Interviewer: How does a binder grip a surface where small hydrophobic side chains lie among charged and polar ones? It has to cover the greasy part without stranding the polar groups away from water. That is the problem this site on a bacterial phosphoglycolate phosphatase poses for a nanobody.

The target sequence is: MSRYDAIVFDFDGVLVESVDVKTRAFAALYACHGPEIVAQVVAFHLANGGLSRFEKFRYFHNKLLGLPLTREEENKLAAEFNARVESTVVEAPWVDGAEEFLIKHHTDIPLFVASGTPEEELKRILQKRQISHYFRAAFGSPTKKGDILRDILKSGGYSPERMLMVGDSLLDMEGANEAGICFLGRSVLPDSIFPPDVAVLPDMSGLQGFIRDGNLHKSLVIHER

The starting nanobody is: EVQLVESGGGLVQPGRSLTLSCAASGFTVRFYLSGWYRQAPGKQRELVAAIYDSFTLYADSVKGRFTISRDNAKNSIYLQMNSLRPEDTALYYCARISLKSSQKGNVWGQGTQVTVSS

Designer: Every structure and outcome here is computed, and none is measured. Numbering runs sequentially along each chain, with no antibody scheme. Each mutant is compared with the baseline, the best design so far.

Interviewer: In the binder's CDR2, L57 rests on target P35, V38 and A39, while A59 grazes P35. How would a mutant carrying L57F and A59V fare?

Designer: Likely far worse than the baseline, so neither change is kept. No reliable pose emerges. Both side chains grow, and they may crowd the target helix, though either could be responsible.

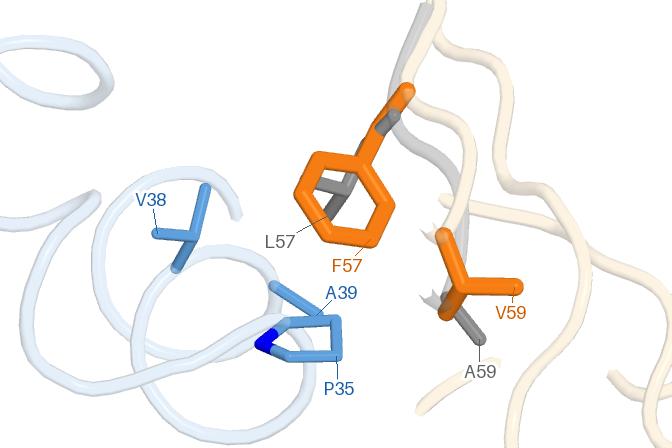
L57F and A59V are shown by target P35, V38 and A39, with old side chains gray, new ones orange and target residues blue. Throughout, dashed lines are the polar contacts of just the one model drawn; some don't hold up in repeat predictions, and the text doesn't count them.

Interviewer: Binder F27 in CDR1 brushes target D191, and I97 in CDR3 brushes target A39 and A43. With F27Y and I97L, is binding tightened or loosened?

Designer: Seemingly neither, in the prediction, and the baseline stands. Y27 has no lasting contact, L97 skims A39, and binder Y37 gains a hydrogen bond to target E36. These conservative changes probably alter little buried surface.

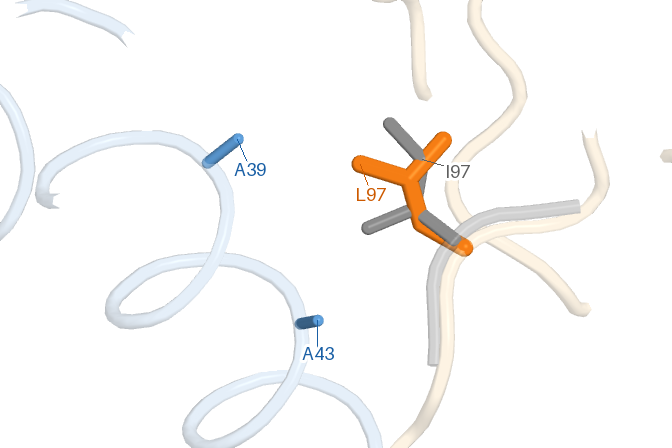
I97L is shown beside target A39 and A43.

Interviewer: Binder L33 in CDR1 lies against target A39, V42 and A43, and L99 in CDR3 against target A43 and A47. Should I expect L33D and L99A to leave binding intact?

Designer: Expect it to become much worse, so both leucines stay. The mutant cannot be placed with confidence. Burying aspartate against a nonpolar patch is probably costly, and alanine covers less surface than leucine, but the two effects aren't separated.

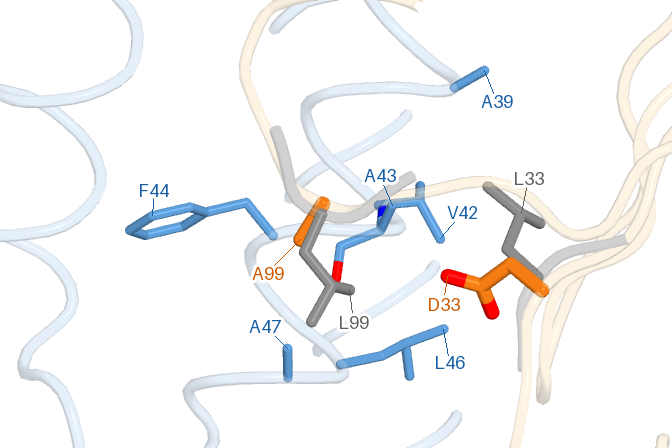
L33D and L99A are laid onto the earlier pose, by target A39, V42, A43, F44, L46 and A47.

Interviewer: Binder R30 in CDR1 just reaches target V188, and Q103 in CDR3 hydrogen-bonds to target E36. What happens with R30I and Q103Y?

Designer: Predicted binding stays put, as does the baseline. I30 settles against target L189, Y103 keeps the bond to E36, and binder Y52 now meets target D20. The added contacts bring no evident advantage.

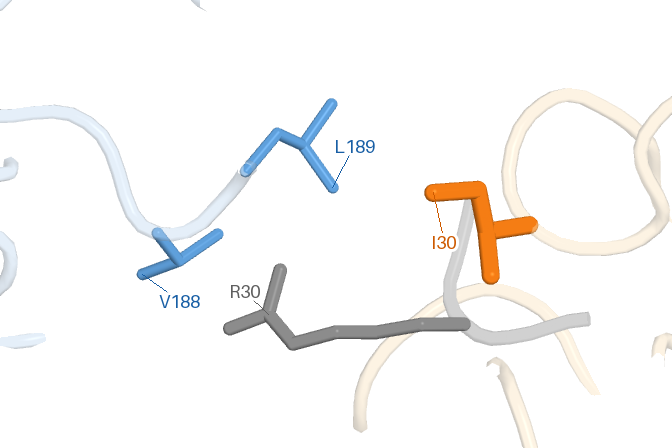
R30I is shown with target V188 and L189.

Interviewer: In CDR2, binder Y52 leans on target L46, and A59 lightly touches target P35. Were the binder to carry Y52L and A59V, how would it compare?

Designer: It is predicted to do worse, and the baseline holds. There is no trustworthy pose to explain why. A59V has now appeared in two poorer mutants, which makes it suspect without isolating it.

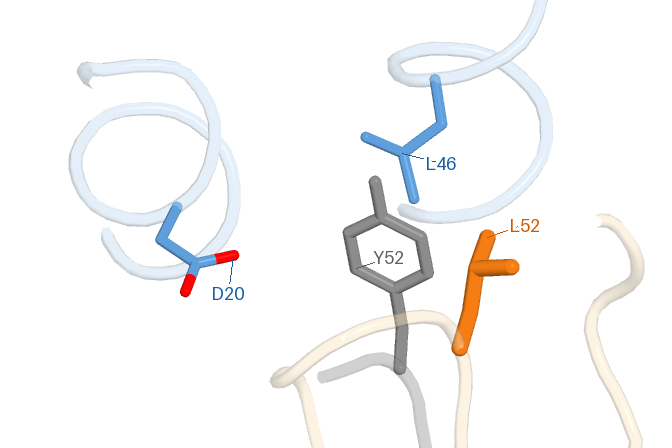
Y52L is shown near target D20 and L46.

Interviewer: Binder F31 in CDR1 covers target V188, L189 and D191, while S101 in CDR3 grazes target Y59. Do F31S and S101G tighten or loosen binding?

Designer: Tighten it, by the look of the prediction, and this becomes the baseline. S31 makes no steady contact, G101 skims target Q40 and L64, and binder K100 gains a backbone hydrogen bond to Y59. Binder D53 is no longer close to the like charge of target D20, though binder S54 loses its hydrogen bond to target R24. Glycine may let CDR3 settle better, or losing the ring may free the binder to shift.

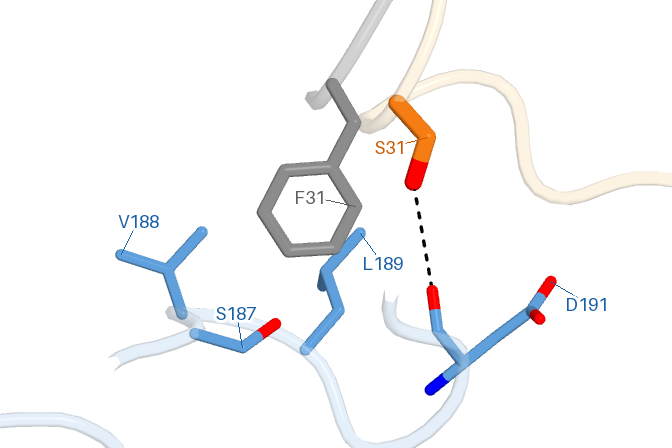
F31S is shown with target S187, V188, L189 and D191.

Interviewer: In CDR3, binder S98 brushes target A43, and L99 now rests on target A47. Would S98I and L99D leave binding intact or change it?

Designer: Change it for the better, as modelled, and both carry forward. I98 still only brushes A43. D99 lies against target F44 and Y59 and hydrogen-bonds to Y59, while binder K100 loses its bond there. Aspartate may suit the tyrosine hydroxyl, but isoleucine could also be shaping the loop.

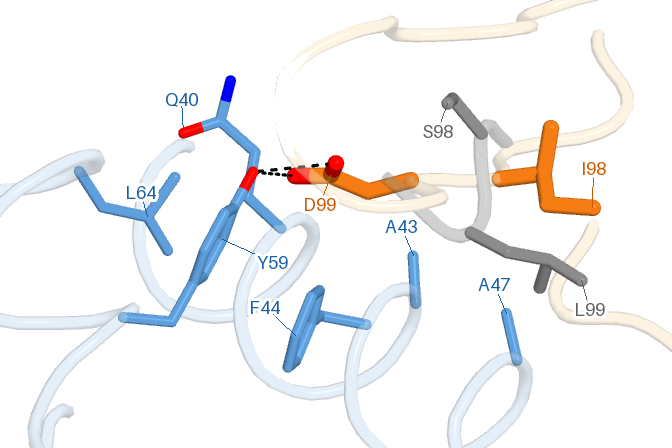
S98I and L99D are shown by target A43, F44, A47 and Y59, with the old binder laid onto the new pose.

Interviewer: Binder F55 in CDR2 nestles against target T23, A27 and V42, and K100 in CDR3 has no steady partner. Suppose F55D and K100H go in. What happens?

Designer: Computed binding decreases sharply, so both are dropped. No convincing pose remains. The likelier cause is trading a hydrophobic ring for a short, charged side chain on a largely nonpolar patch.

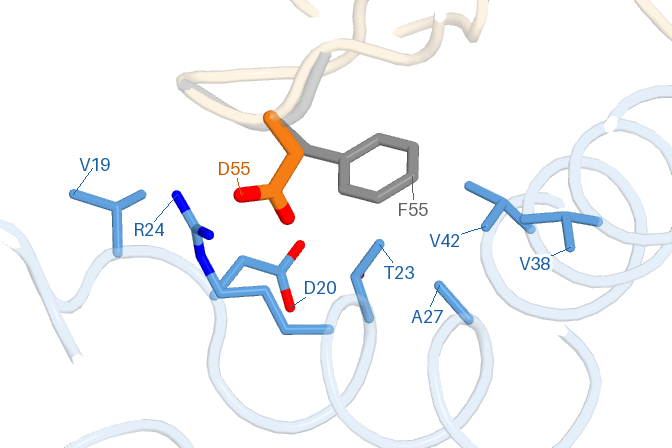
F55D is laid onto the earlier pose, near target D20, T23, R24, A27 and V42.

Interviewer: With binder Y52 on target L46 and F55 on that same patch, how would Y52L and F55L fare?

Designer: Likely on par with the baseline, which stays. L52 still meets L46, and L55 holds target A27 and V42 but not T23. Binder L33 loses its packing with target A43, and binder L57 with target P35. Leucine seems to supply enough hydrophobic surface at both positions. That casts more suspicion on A59V earlier, although the background differs.

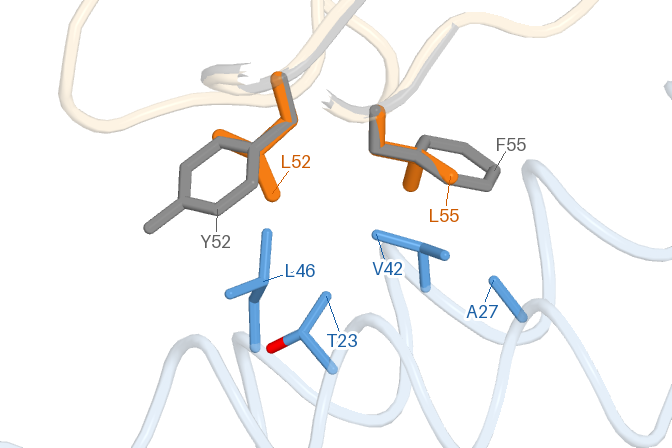
Y52L and F55L are shown by target T23, A27, V42 and L46, with the old binder laid onto the new pose.

Interviewer: Binder Y58 in CDR2 grazes target P35, and F55 sits on target T23, A27 and V42. With F55Y and Y58R, is binding tightened or loosened?

Designer: Greatly loosened, the prediction suggests, and neither is kept. Without a dependable pose I can only infer a cause. The patch may lack room or a partner for the tyrosine hydroxyl, and the arginine may contribute.

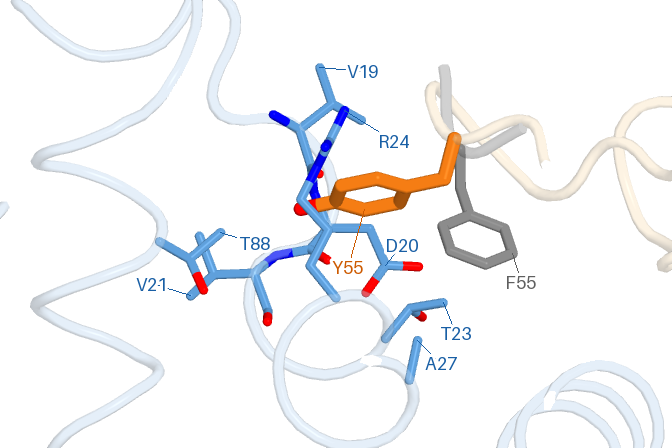
F55Y is laid onto the earlier pose, near target D20, T23, R24 and A27.

Interviewer: Binder L33 covers target A39, V42 and A43, and Y52 meets target L46. Should I expect L33Y and Y52M to alter binding?

Designer: Yes, expect it to be far worse, leaving the baseline in place. The complex has no credible arrangement. Since position 52 can accept leucine, I suspect the bulky tyrosine at 33, so close to the helix.

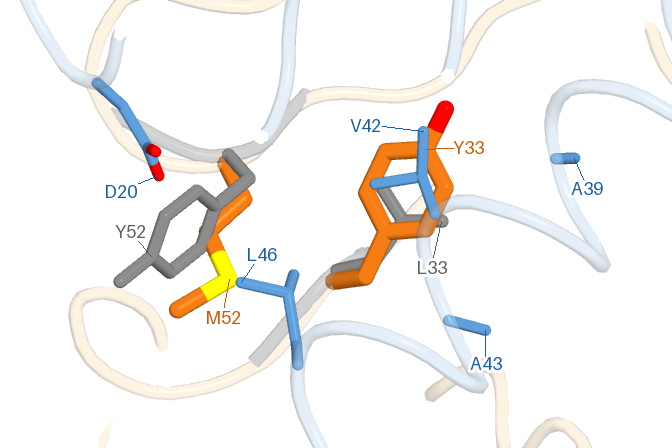
L33Y and Y52M are laid onto the earlier pose, by target A39, V42, A43 and L46.

Interviewer: In this baseline, binder S54 in CDR2 again hydrogen-bonds to target R24, next to F55 on its hydrophobic patch. What follows from S54Y and F55Y?

Designer: Predicted binding falls steeply, and both are set aside. The pose is uncertain. Both mutants with F55Y fare badly, consistent with an unwelcome hydroxyl, though a large ring at 54 could also crowd the site.

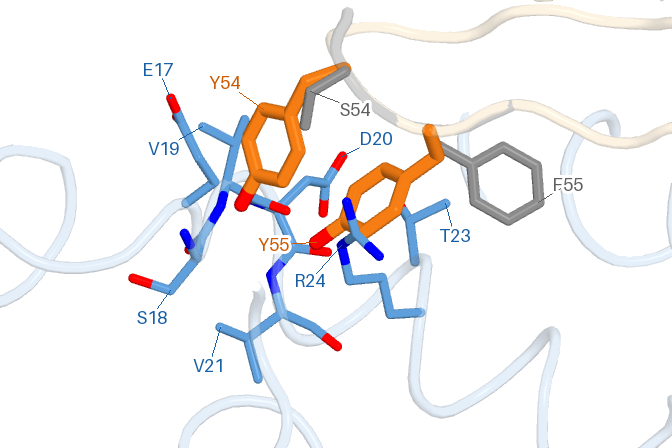
S54Y and F55Y are laid onto the earlier pose, near target V19, D20, T23 and R24.

Interviewer: Binder S34 in CDR1 has no steady target contact, while D99 touches target F44 and hydrogen-bonds to target Y59. How would a binder with S34M and D99G do?

Designer: Likely better, and it becomes the baseline. M34 has no steady contact either, and G99 only skims target Q40, A43, F44 and Y59, but binder I97 now presses on A43. So the aspartate's bond appears dispensable. Glycine may let the loop fit closer, or methionine may improve the nanobody's internal packing.

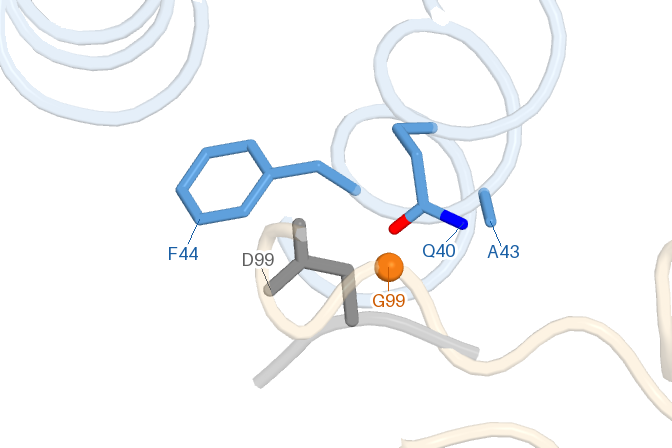
D99G is shown by target Q40, A43 and F44, with the old binder laid onto the new pose.

Interviewer: Take binder S54, bonded to target R24, and F55, against target T23, A27 and V42. Do S54E and F55R tighten or loosen binding?

Designer: Loosen it severely, as computed, so the baseline stands. No pose is reliable. Glutamate could in principle pair with R24, but putting arginine on the hydrophobic patch probably costs much more.

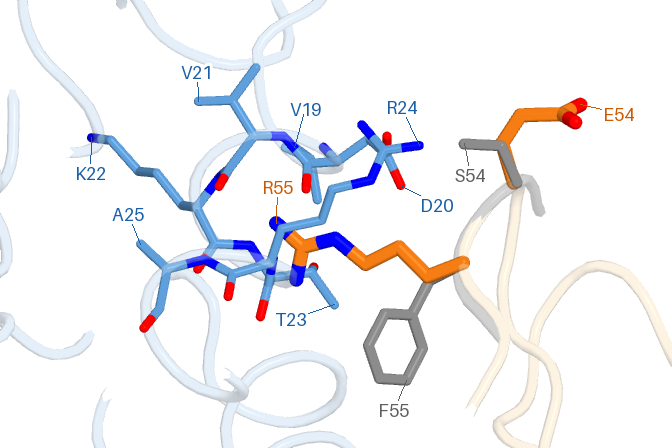
S54E and F55R are laid onto the earlier pose, near target D20, K22, T23 and R24.

Interviewer: Binder S31 has no lasting contact, and G101 now makes a backbone hydrogen bond to target Q40. Would S31H and G101M leave binding intact?

Designer: They are predicted to weaken it, and neither is retained. H31 finds no steady partner. M101 loses the bond and merely brushes target Q40, Y59, K63 and L64. Binder Y37 also lets go of target E36, and binder I97 of target A39. A side chain at 101 may displace the loop and disturb nearby contacts.

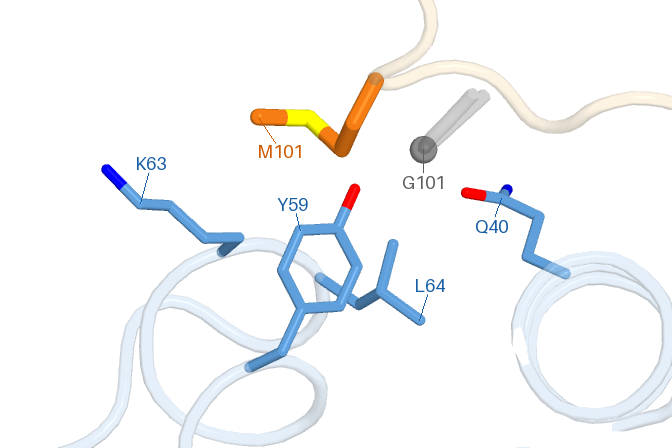
G101M is shown with target Q40, Y59, K63 and L64.

Interviewer: Binder S54 bonds to target R24, and S102 in CDR3 has a backbone hydrogen bond to target Q40. What happens with S54N and S102N?

Designer: Modelled binding holds level, and the baseline is unchanged. The asparagines only graze those partners. New backbone hydrogen bonds, from binder T28 to target D191 and binder G99 to target Y59, may compensate.

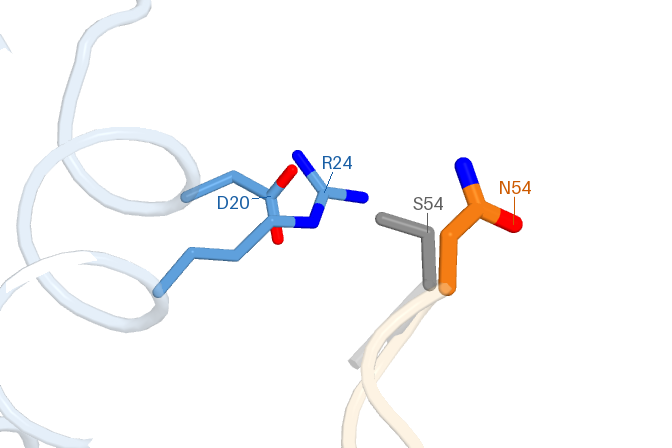
S54N is shown beside target D20 and R24.

Interviewer: Binder G101 has its backbone bond to target Q40, and Q103 now lightly touches target E36 and Q40. How would G101N and Q103R fare?

Designer: Likely worse than the baseline, so neither is adopted. R103 forms a salt bridge with E36, binder L47 gains packing and a backbone bond there, and binder S54 gains a backbone bond to target R24. Yet N101 loses the Q40 bond, only skimming target Y59, K63 and L64. Again binder Y37 loses E36 and binder I97 loses target A39. The repeated pattern suggests that replacing this glycine costs more than the salt bridge returns.

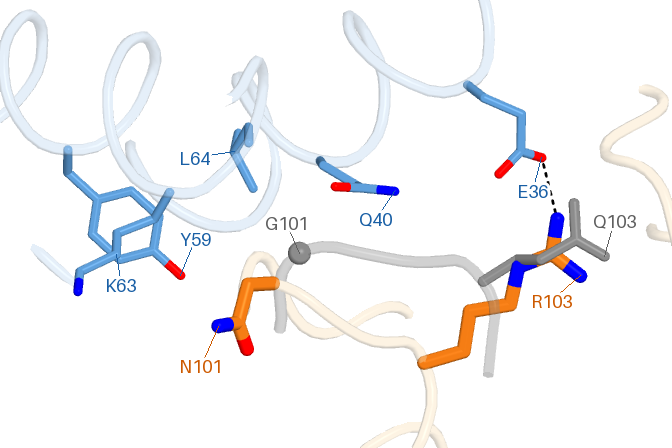
G101N and Q103R are shown with target E36, Q40, Y59, K63 and L64.

Interviewer: Which design comes out best overall?

Designer: The one carrying F31S, S34M, S98I, L99G and S101G relative to the start. It is predicted to bind far better than the starting nanobody, with moderate confidence in the interface.

Its sequence is: EVQLVESGGGLVQPGRSLTLSCAASGFTVRSYLMGWYRQAPGKQRELVAAIYDSFTLYADSVKGRFTISRDNAKNSIYLQMNSLRPEDTALYYCARIIGKGSQKGNVWGQGTQVTVSS

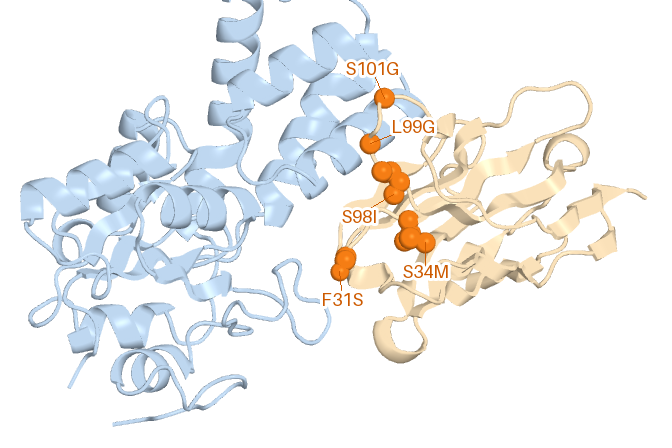
The whole final complex shows the target pale blue, the binder pale orange and side chains differing from the start as orange spheres.

Interviewer: So what does this target want from a binder?

Designer: The predictions favor hydrophobic side chains fitted to its helices: binder L33 on target A39, V42 and A43, binder L57 on target P35, V38 and A39, and binder F55 on target T23, A27 and V42. Binder L47, Y52 and I97 extend that cover, and leucine is tolerated at 52 and 55 together.

They also favor hydrogen bonds around that core, from binder Y37 to target E36, binder S54 to target R24, and the backbone of binder 100 to 102 to target Q40. The best design has serine at 31 and glycine at 99 and 101, the glycines probably letting CDR3 approach closely.

Because the changes come in pairs, what to avoid is an inference: charge or a large ring at binder 33, charge or tyrosine at 55, added bulk at 57 and 59, and a side chain at 101. Extra contacts elsewhere don't reliably improve predicted binding.